User: The target is the bacterial iron-sulfur cluster assembly protein CyaY: MNSSEFNQKIDDTLLVIEDAIEALIQETDMDLDYETSSGILTISLGAGGKLILNRQAPVQQLWLAAKSGGYHLDWKNDDWYSDRDHESLHDLFNRVFTEQTGIKANFQFDY

The starting design is an 80-residue minibinder: GPVLVLNFNEQVVFDLDDPEEKELADQAVEVAREYLTDEEVDEVLASPENMAAVGEKDGINLVLERRKNNRLSILLVPKR

Predicted starting complex, target first:
Amino acid sequence: MNSSEFNQKIDDTLLVIEDAIEALIQETDMDLDYETSSGILTISLGAGGKLILNRQAPVQQLWLAAKSGGYHLDWKNDDWYSDRDHESLHDLFNRVFTEQTGIKANFQFDY
Amino acid sequence: GPVLVLNFNEQVVFDLDDPEEKELADQAVEVAREYLTDEEVDEVLASPENMAAVGEKDGINLVLERRKNNRLSILLVPKR
Repeated sequence: MNSSEFNQKIDDTLLVIEDAIEALIQETDMDLDYETSSGILTISLGAGGKLILNRQAPVQQLWLAAKSGGYHLDWKNDDWYSDRDHESLHDLFNRVFTEQTGIKANFQFDY
Repeated sequence: GPVLVLNFNEQVVFDLDDPEEKELADQAVEVAREYLTDEEVDEVLASPENMAAVGEKDGINLVLERRKNNRLSILLVPKR
């Protein structure tokens, strides 16, 4: 995947996540917010802390920082997968969101 | 000696096996202690990989992460 394709895939992924968080903000009373600064997505979970997503362009990885640790994901088989846990971004994001908020997450991402 | 410069939204990675980068990493750790408890910082530093801590101060989020190959990274992100 060339750099342009990687950046587009990252941009699409972050937008899908943003849209999902925005929908949850509109549909619930959860203390959630999000902001993008220079392509870095920060999700505020109120008392649950933060989730931060960034690109790591030299290695073509998506990075997610959660309370449980830093996760580095590769694009393969039309999805993002964690190097460490062989876990999809879908499963990872729902897991860390649930761990940090105490609320069972069932996000469905299409990127 | 070298003086650390940190910019918002720029993730910086230090090779702790390189003496000059280790000196800069030590300065980054002192910055991180303004956002994280000493216990959180020490836990990240003691972990061989994938341990991270996220803190917040004065509208800025900080992430400190221990990485593979004896590396440390720091990121500062403004909230708004």

Where does it sit?

Reply: Its strands and loops lie against CyaY's sheet, covering target Ile40, Ile52 and Trp63 and reaching polar neighbours such as Lys50, Gln56 and His72. All structures and substitution effects here are computed predictions, not measurements.

User: What happens with S47A and N61T?

Reply: Binder Ser47, in a loop, has no steady target contact, while Asn61, in a strand, rests against target Lys50. The pair ranks about the same, so the start remains the working design. Ala47 also lacks a steady contact, and Thr61 still meets Lys50.

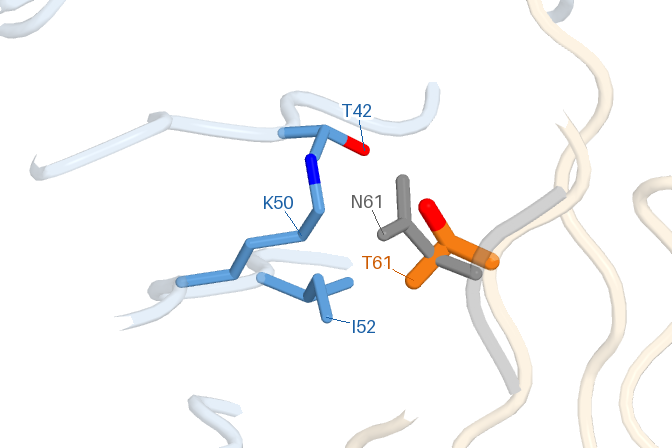
N61T beside target Thr42, Lys50 and Ile52, with the old side chain gray, the new one orange and target residues blue. Here and below, any dashes link polar atoms that lie close in one sampled model; some don't hold up in repeat predictions, and the text doesn't count them.

User: And N61T alone?

Reply: This changes only that neighbour of target Lys50, and the rank is again essentially unchanged, so it is not kept. Threonine preserves the contact, although binder Glu56 loses its salt bridge to the lysine. Either small polar residue seems acceptable.

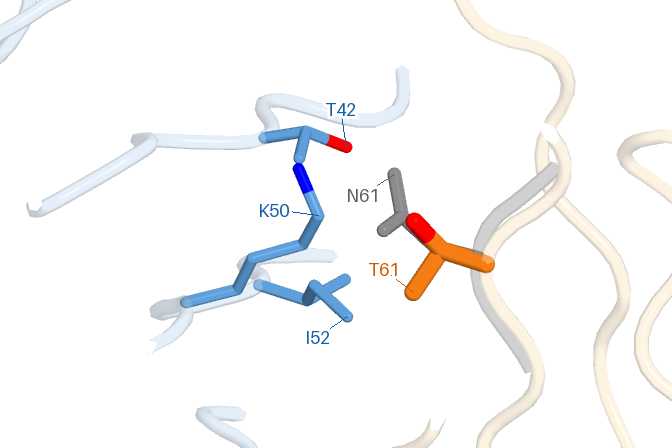
N61T near target Thr42, Lys50 and Ile52.

User: What about A52V with N61T?

Reply: Binder Ala52, in a strand, lies against target Gly69, and Asn61 against Lys50. Predicted affinity is far higher, and both substitutions enter the working design. Val52 and Thr61 keep those partners. Binder Gln11 gains a hydrogen bond to target Asn54, binder Asn50 gains one to target Gly70's backbone, and binder Val54 reaches target Ile52. Since N61T alone is neutral, valine probably drives the gain, perhaps by filling space over the glycine, which has no side chain.

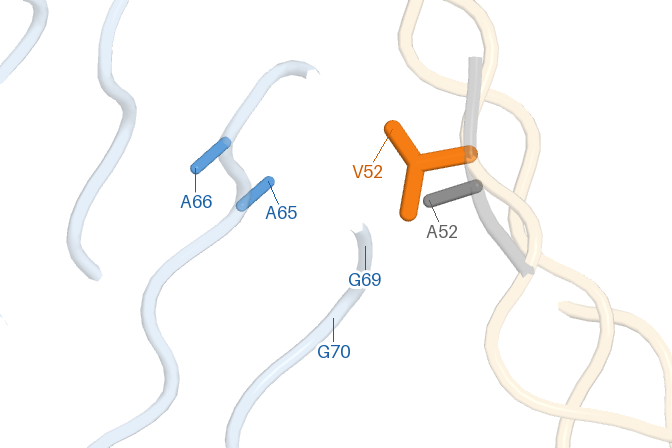
A52V near target Ala65, Ala66, Gly69 and Gly70.

User: What does R80L do?

Reply: The binder's terminal Arg80 touches target Glu35 and hydrogen-bonds to it through the backbone. The substitution is expected to hurt and is dropped. Leucine keeps both contacts and adds target Ser37, so the cost may be losing a positive charge near the glutamate.

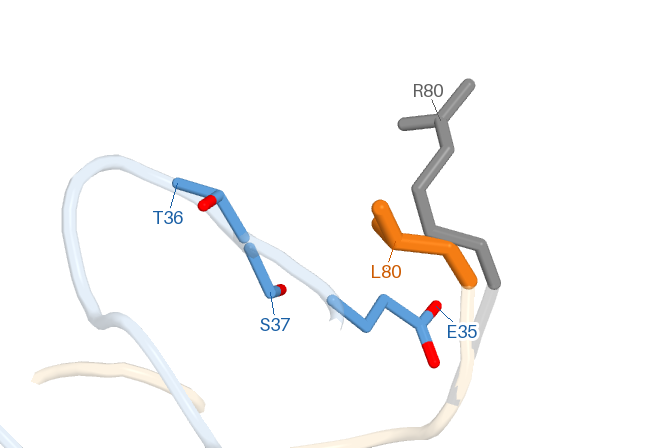
R80L beside target Glu35, Thr36 and Ser37.

User: How about A46K with R67Y?

Reply: Binder Ala46, in a helix, has no steady partner, while Arg67 hydrogen-bonds to target Gln56 and leans on His72. This trial ranks worse. Lys46 makes no lasting contact. Tyr67 touches target Trp63 and His72 but lacks the Gln56 bond, and binder Val63 and Glu65 lose hold of Trp63. The ring may crowd them, though neither substitution is tested alone.

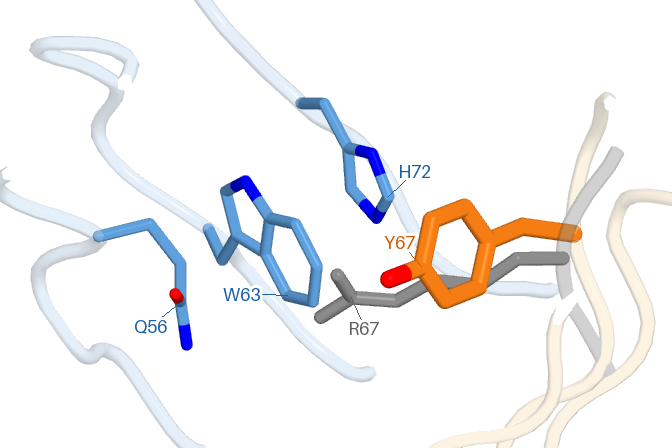
R67Y among target Gln56, Trp63 and His72.

User: And Q11P?

Reply: From a binder loop, Gln11 hydrogen-bonds to target Asn54 and Gln56 and rests on Trp63. With proline, the design is far less likely to bind, by the model. Pro11 only grazes Asn54 and Gln56, probably because its ring lacks glutamine's reach and hydrogen-bonding amide.

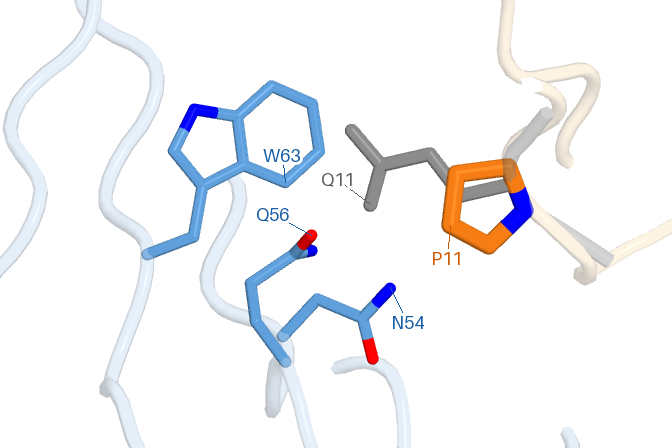
Q11P near target Asn54, Gln56 and Trp63.

User: What about S47A by itself?

Reply: Binder Ser47 has no steady contact with CyaY. The variant ranks higher, so Ala47 joins Val52 and Thr61 in the working design. Alanine makes no steady contact either, though binder Glu56 now nestles against target Lys50. The contacts do not clearly explain the gain, or its absence in the first trial.

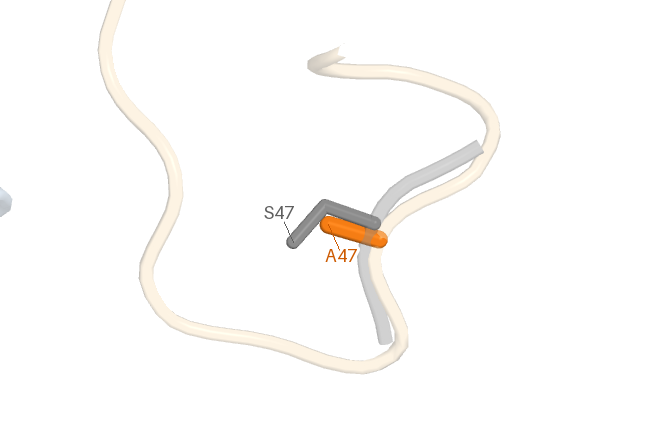
S47A, with no target residue close enough to be drawn.

User: What happens with V52S?

Reply: Binder Val52 covers target Gly69. Serine ranks far lower, and the model cannot place the binder reliably. A small polar side chain presumably covers the glycine poorly, consistent with valine's apparent advantage over alanine.

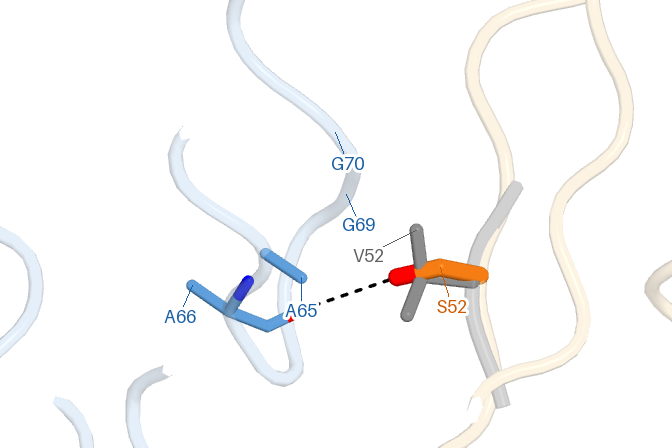
V52S near target Ala65, Ala66, Gly69 and Gly70.

User: And Q11D with V77H?

Reply: Binder Gln11 engages target Asn54, Gln56 and Trp63, while Val77 sits on Ile40. Predicted affinity is much lower. Asp11 retains only the Gln56 bond. His77 touches target Ile40 and Ser37, while binder Asn9 loses Ser37. Aspartate may be too short and histidine may displace Asn9, but their effects cannot be separated.

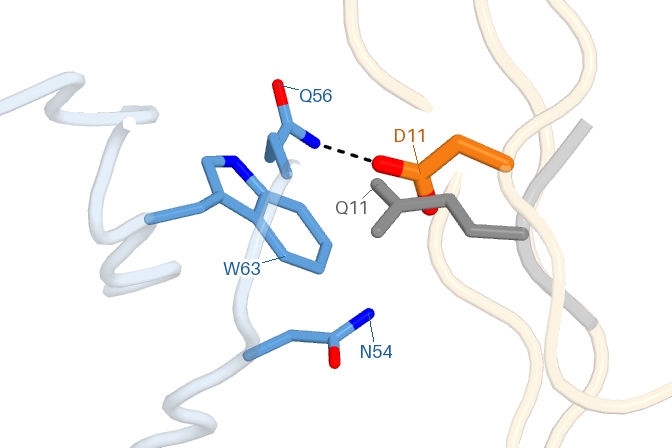
Q11D beside target Asn54, Gln56 and Trp63.

User: How do N50A and R67P fare?

Reply: Binder Asn50 hydrogen-bonds to target Arg84 and the Gly70 backbone, and Arg67 engages target Gln56 and His72. The pair ranks far worse. Ala50 merely brushes the target, and Pro67 has no steady contact. Both positions lose hydrogen bonds, and proline may also distort its strand, so either could be responsible.

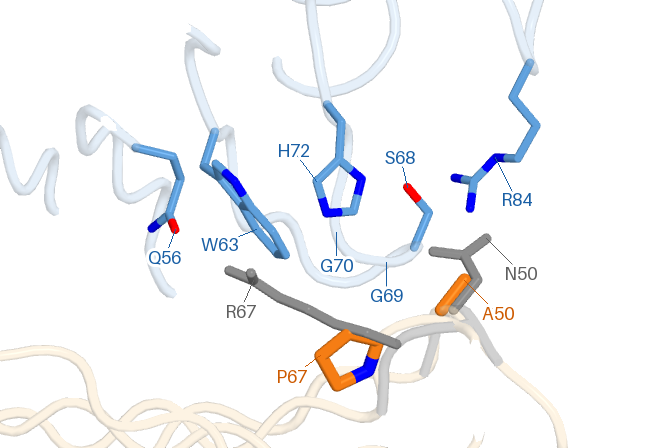
N50A and R67P with target residues including Gln56, Gly70, His72 and Arg84.

User: What about E65F with L75M?

Reply: Binder Glu65 hydrogen-bonds to target Trp63 and His72, and Leu75 lies against target Ile40 and Trp63. Together the substitutions are expected to hurt greatly, and no dependable pose emerges. Phenylalanine cannot make glutamate's bonds, a plausible cause, though methionine may contribute.

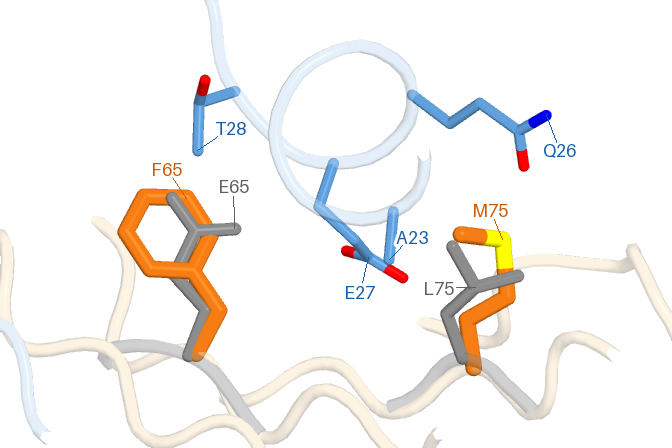
L75M and E65F near target Ala23, Gln26, Glu27 and Thr28, with the old binder laid onto the new pose.

User: And V54Y?

Reply: Binder Val54, in a strand, touches target Lys50 and Ile52. Tyrosine ranks about level, so valine stays. Tyr54 keeps both partners, adds target Gly49 and Lys67, and hydrogen-bonds to the Lys50 backbone, while binder Glu56 stops resting against Lys50. There seems to be room for a ring, but extra contacts need not raise predicted affinity.

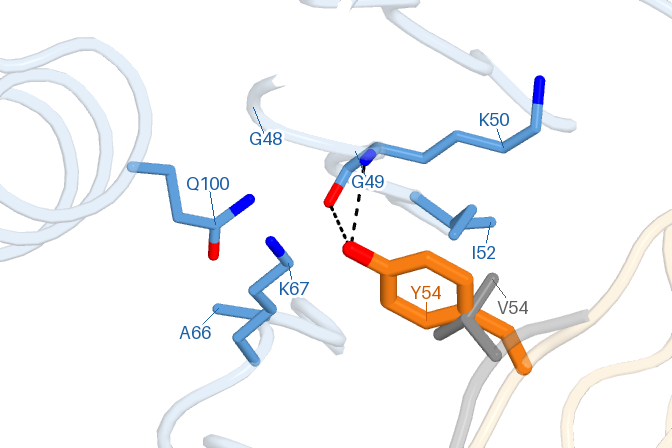
V54Y with target residues including Gly49, Lys50, Ile52 and Lys67.

User: What does E65Q do?

Reply: It replaces the binder carboxylate that bridges target Trp63 and His72 with an amide. The design ranks far lower, and its placement becomes uncertain. Glutamine is nearly the same size, so this position probably needs the negative charge, or two oxygens that can both accept hydrogen bonds.

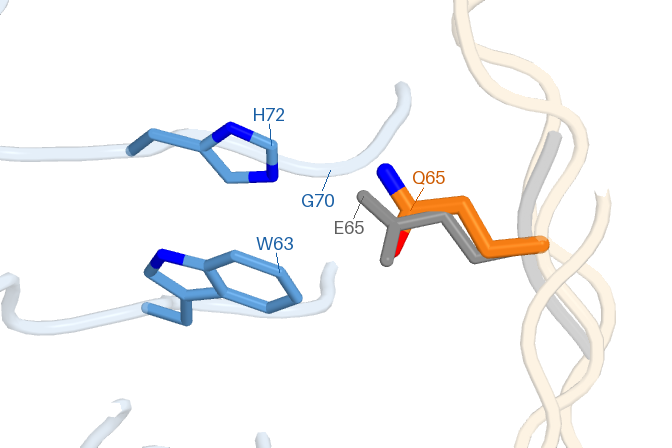
E65Q beside target Trp63, Gly70 and His72.

User: How about R80Y?

Reply: Binder Arg80 lies against target Glu35. With tyrosine, predicted affinity is lower. The contact and backbone hydrogen bond persist, as with leucine, again suggesting that arginine's charge matters.

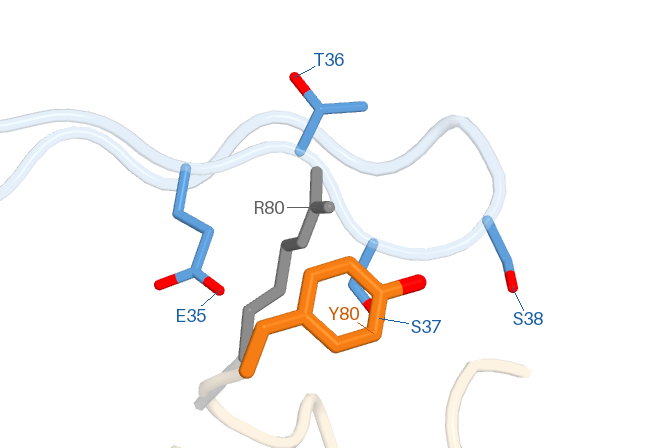
R80Y near target Glu35, Thr36, Ser37 and Ser38.

User: And V52W with E65H?

Reply: Binder Val52 covers target Gly69, and Glu65 bonds to target Trp63 and His72. By the model, this variant is much less likely to bind, and it has no trustworthy pose. Tryptophan may be too bulky, but losing the carboxylate could suffice, as E65Q suggests.

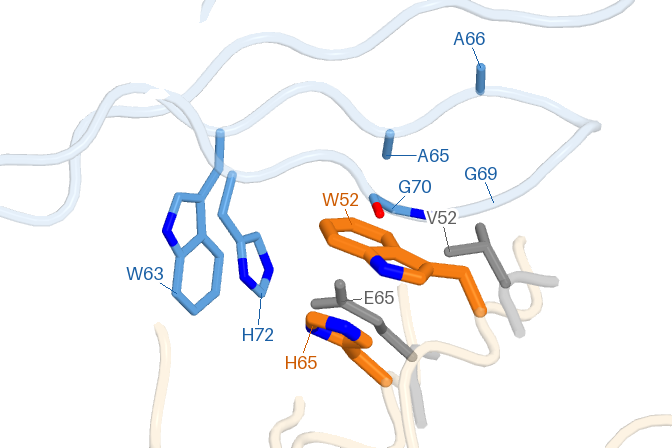
V52W and E65H with target residues including Trp63, Gly69 and His72.

User: What about N9T with V52T?

Reply: Binder Asn9, in a loop, hydrogen-bonds to target Ser37 and Ser38 and touches Ile40, while Val52 sits over target Gly69. The trial ranks far worse, with no reliable placement. Thr9 may fall short of the serines, and Thr52 puts a hydroxyl where valine has a methyl, but neither effect is isolated.

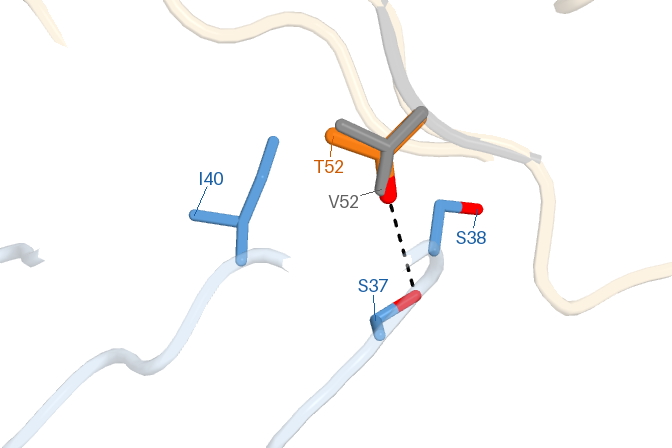
V52T, with the old binder laid onto the new pose and target Ser37, Ser38 and Ile40 drawn.

User: Which design ranks highest overall?

Reply: The working design with S47A, A52V and N61T, which ranks far better than the start and has a confidently predicted interface: GPVLVLNFNEQVVFDLDDPEEKELADQAVEVAREYLTDEEVDEVLAAPENMVAVGEKDGITLVLERRKNNRLSILLVPKR

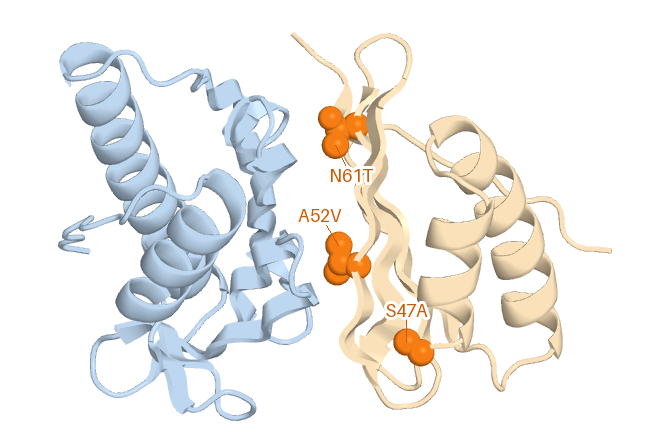
The final complex, with the target pale blue, the binder pale orange and side chains that differ from the start as orange spheres.

User: What does this target want from a binder?

Reply: The predictions favor a compact nonpolar valine at binder position 52 over target Gly69, a glutamate at 65 bridging target Trp63 and His72, and a glutamine at 11 reaching target Asn54 and Gln56. They also prefer arginine at 80 near target Glu35 and, for unclear reasons, alanine at 47.

Binder Asn9, Asn50 and Arg67 supply further hydrogen bonds, while Leu75 and Val77 cover target Ile40, though these are changed only in paired trials. Binder position 54 tolerates tyrosine, and 61 takes asparagine or threonine.

The predictions argue against a polar residue at 52, against removing the charge at 65 or 80, and against proline in place of the interface's hydrogen-bonding side chains.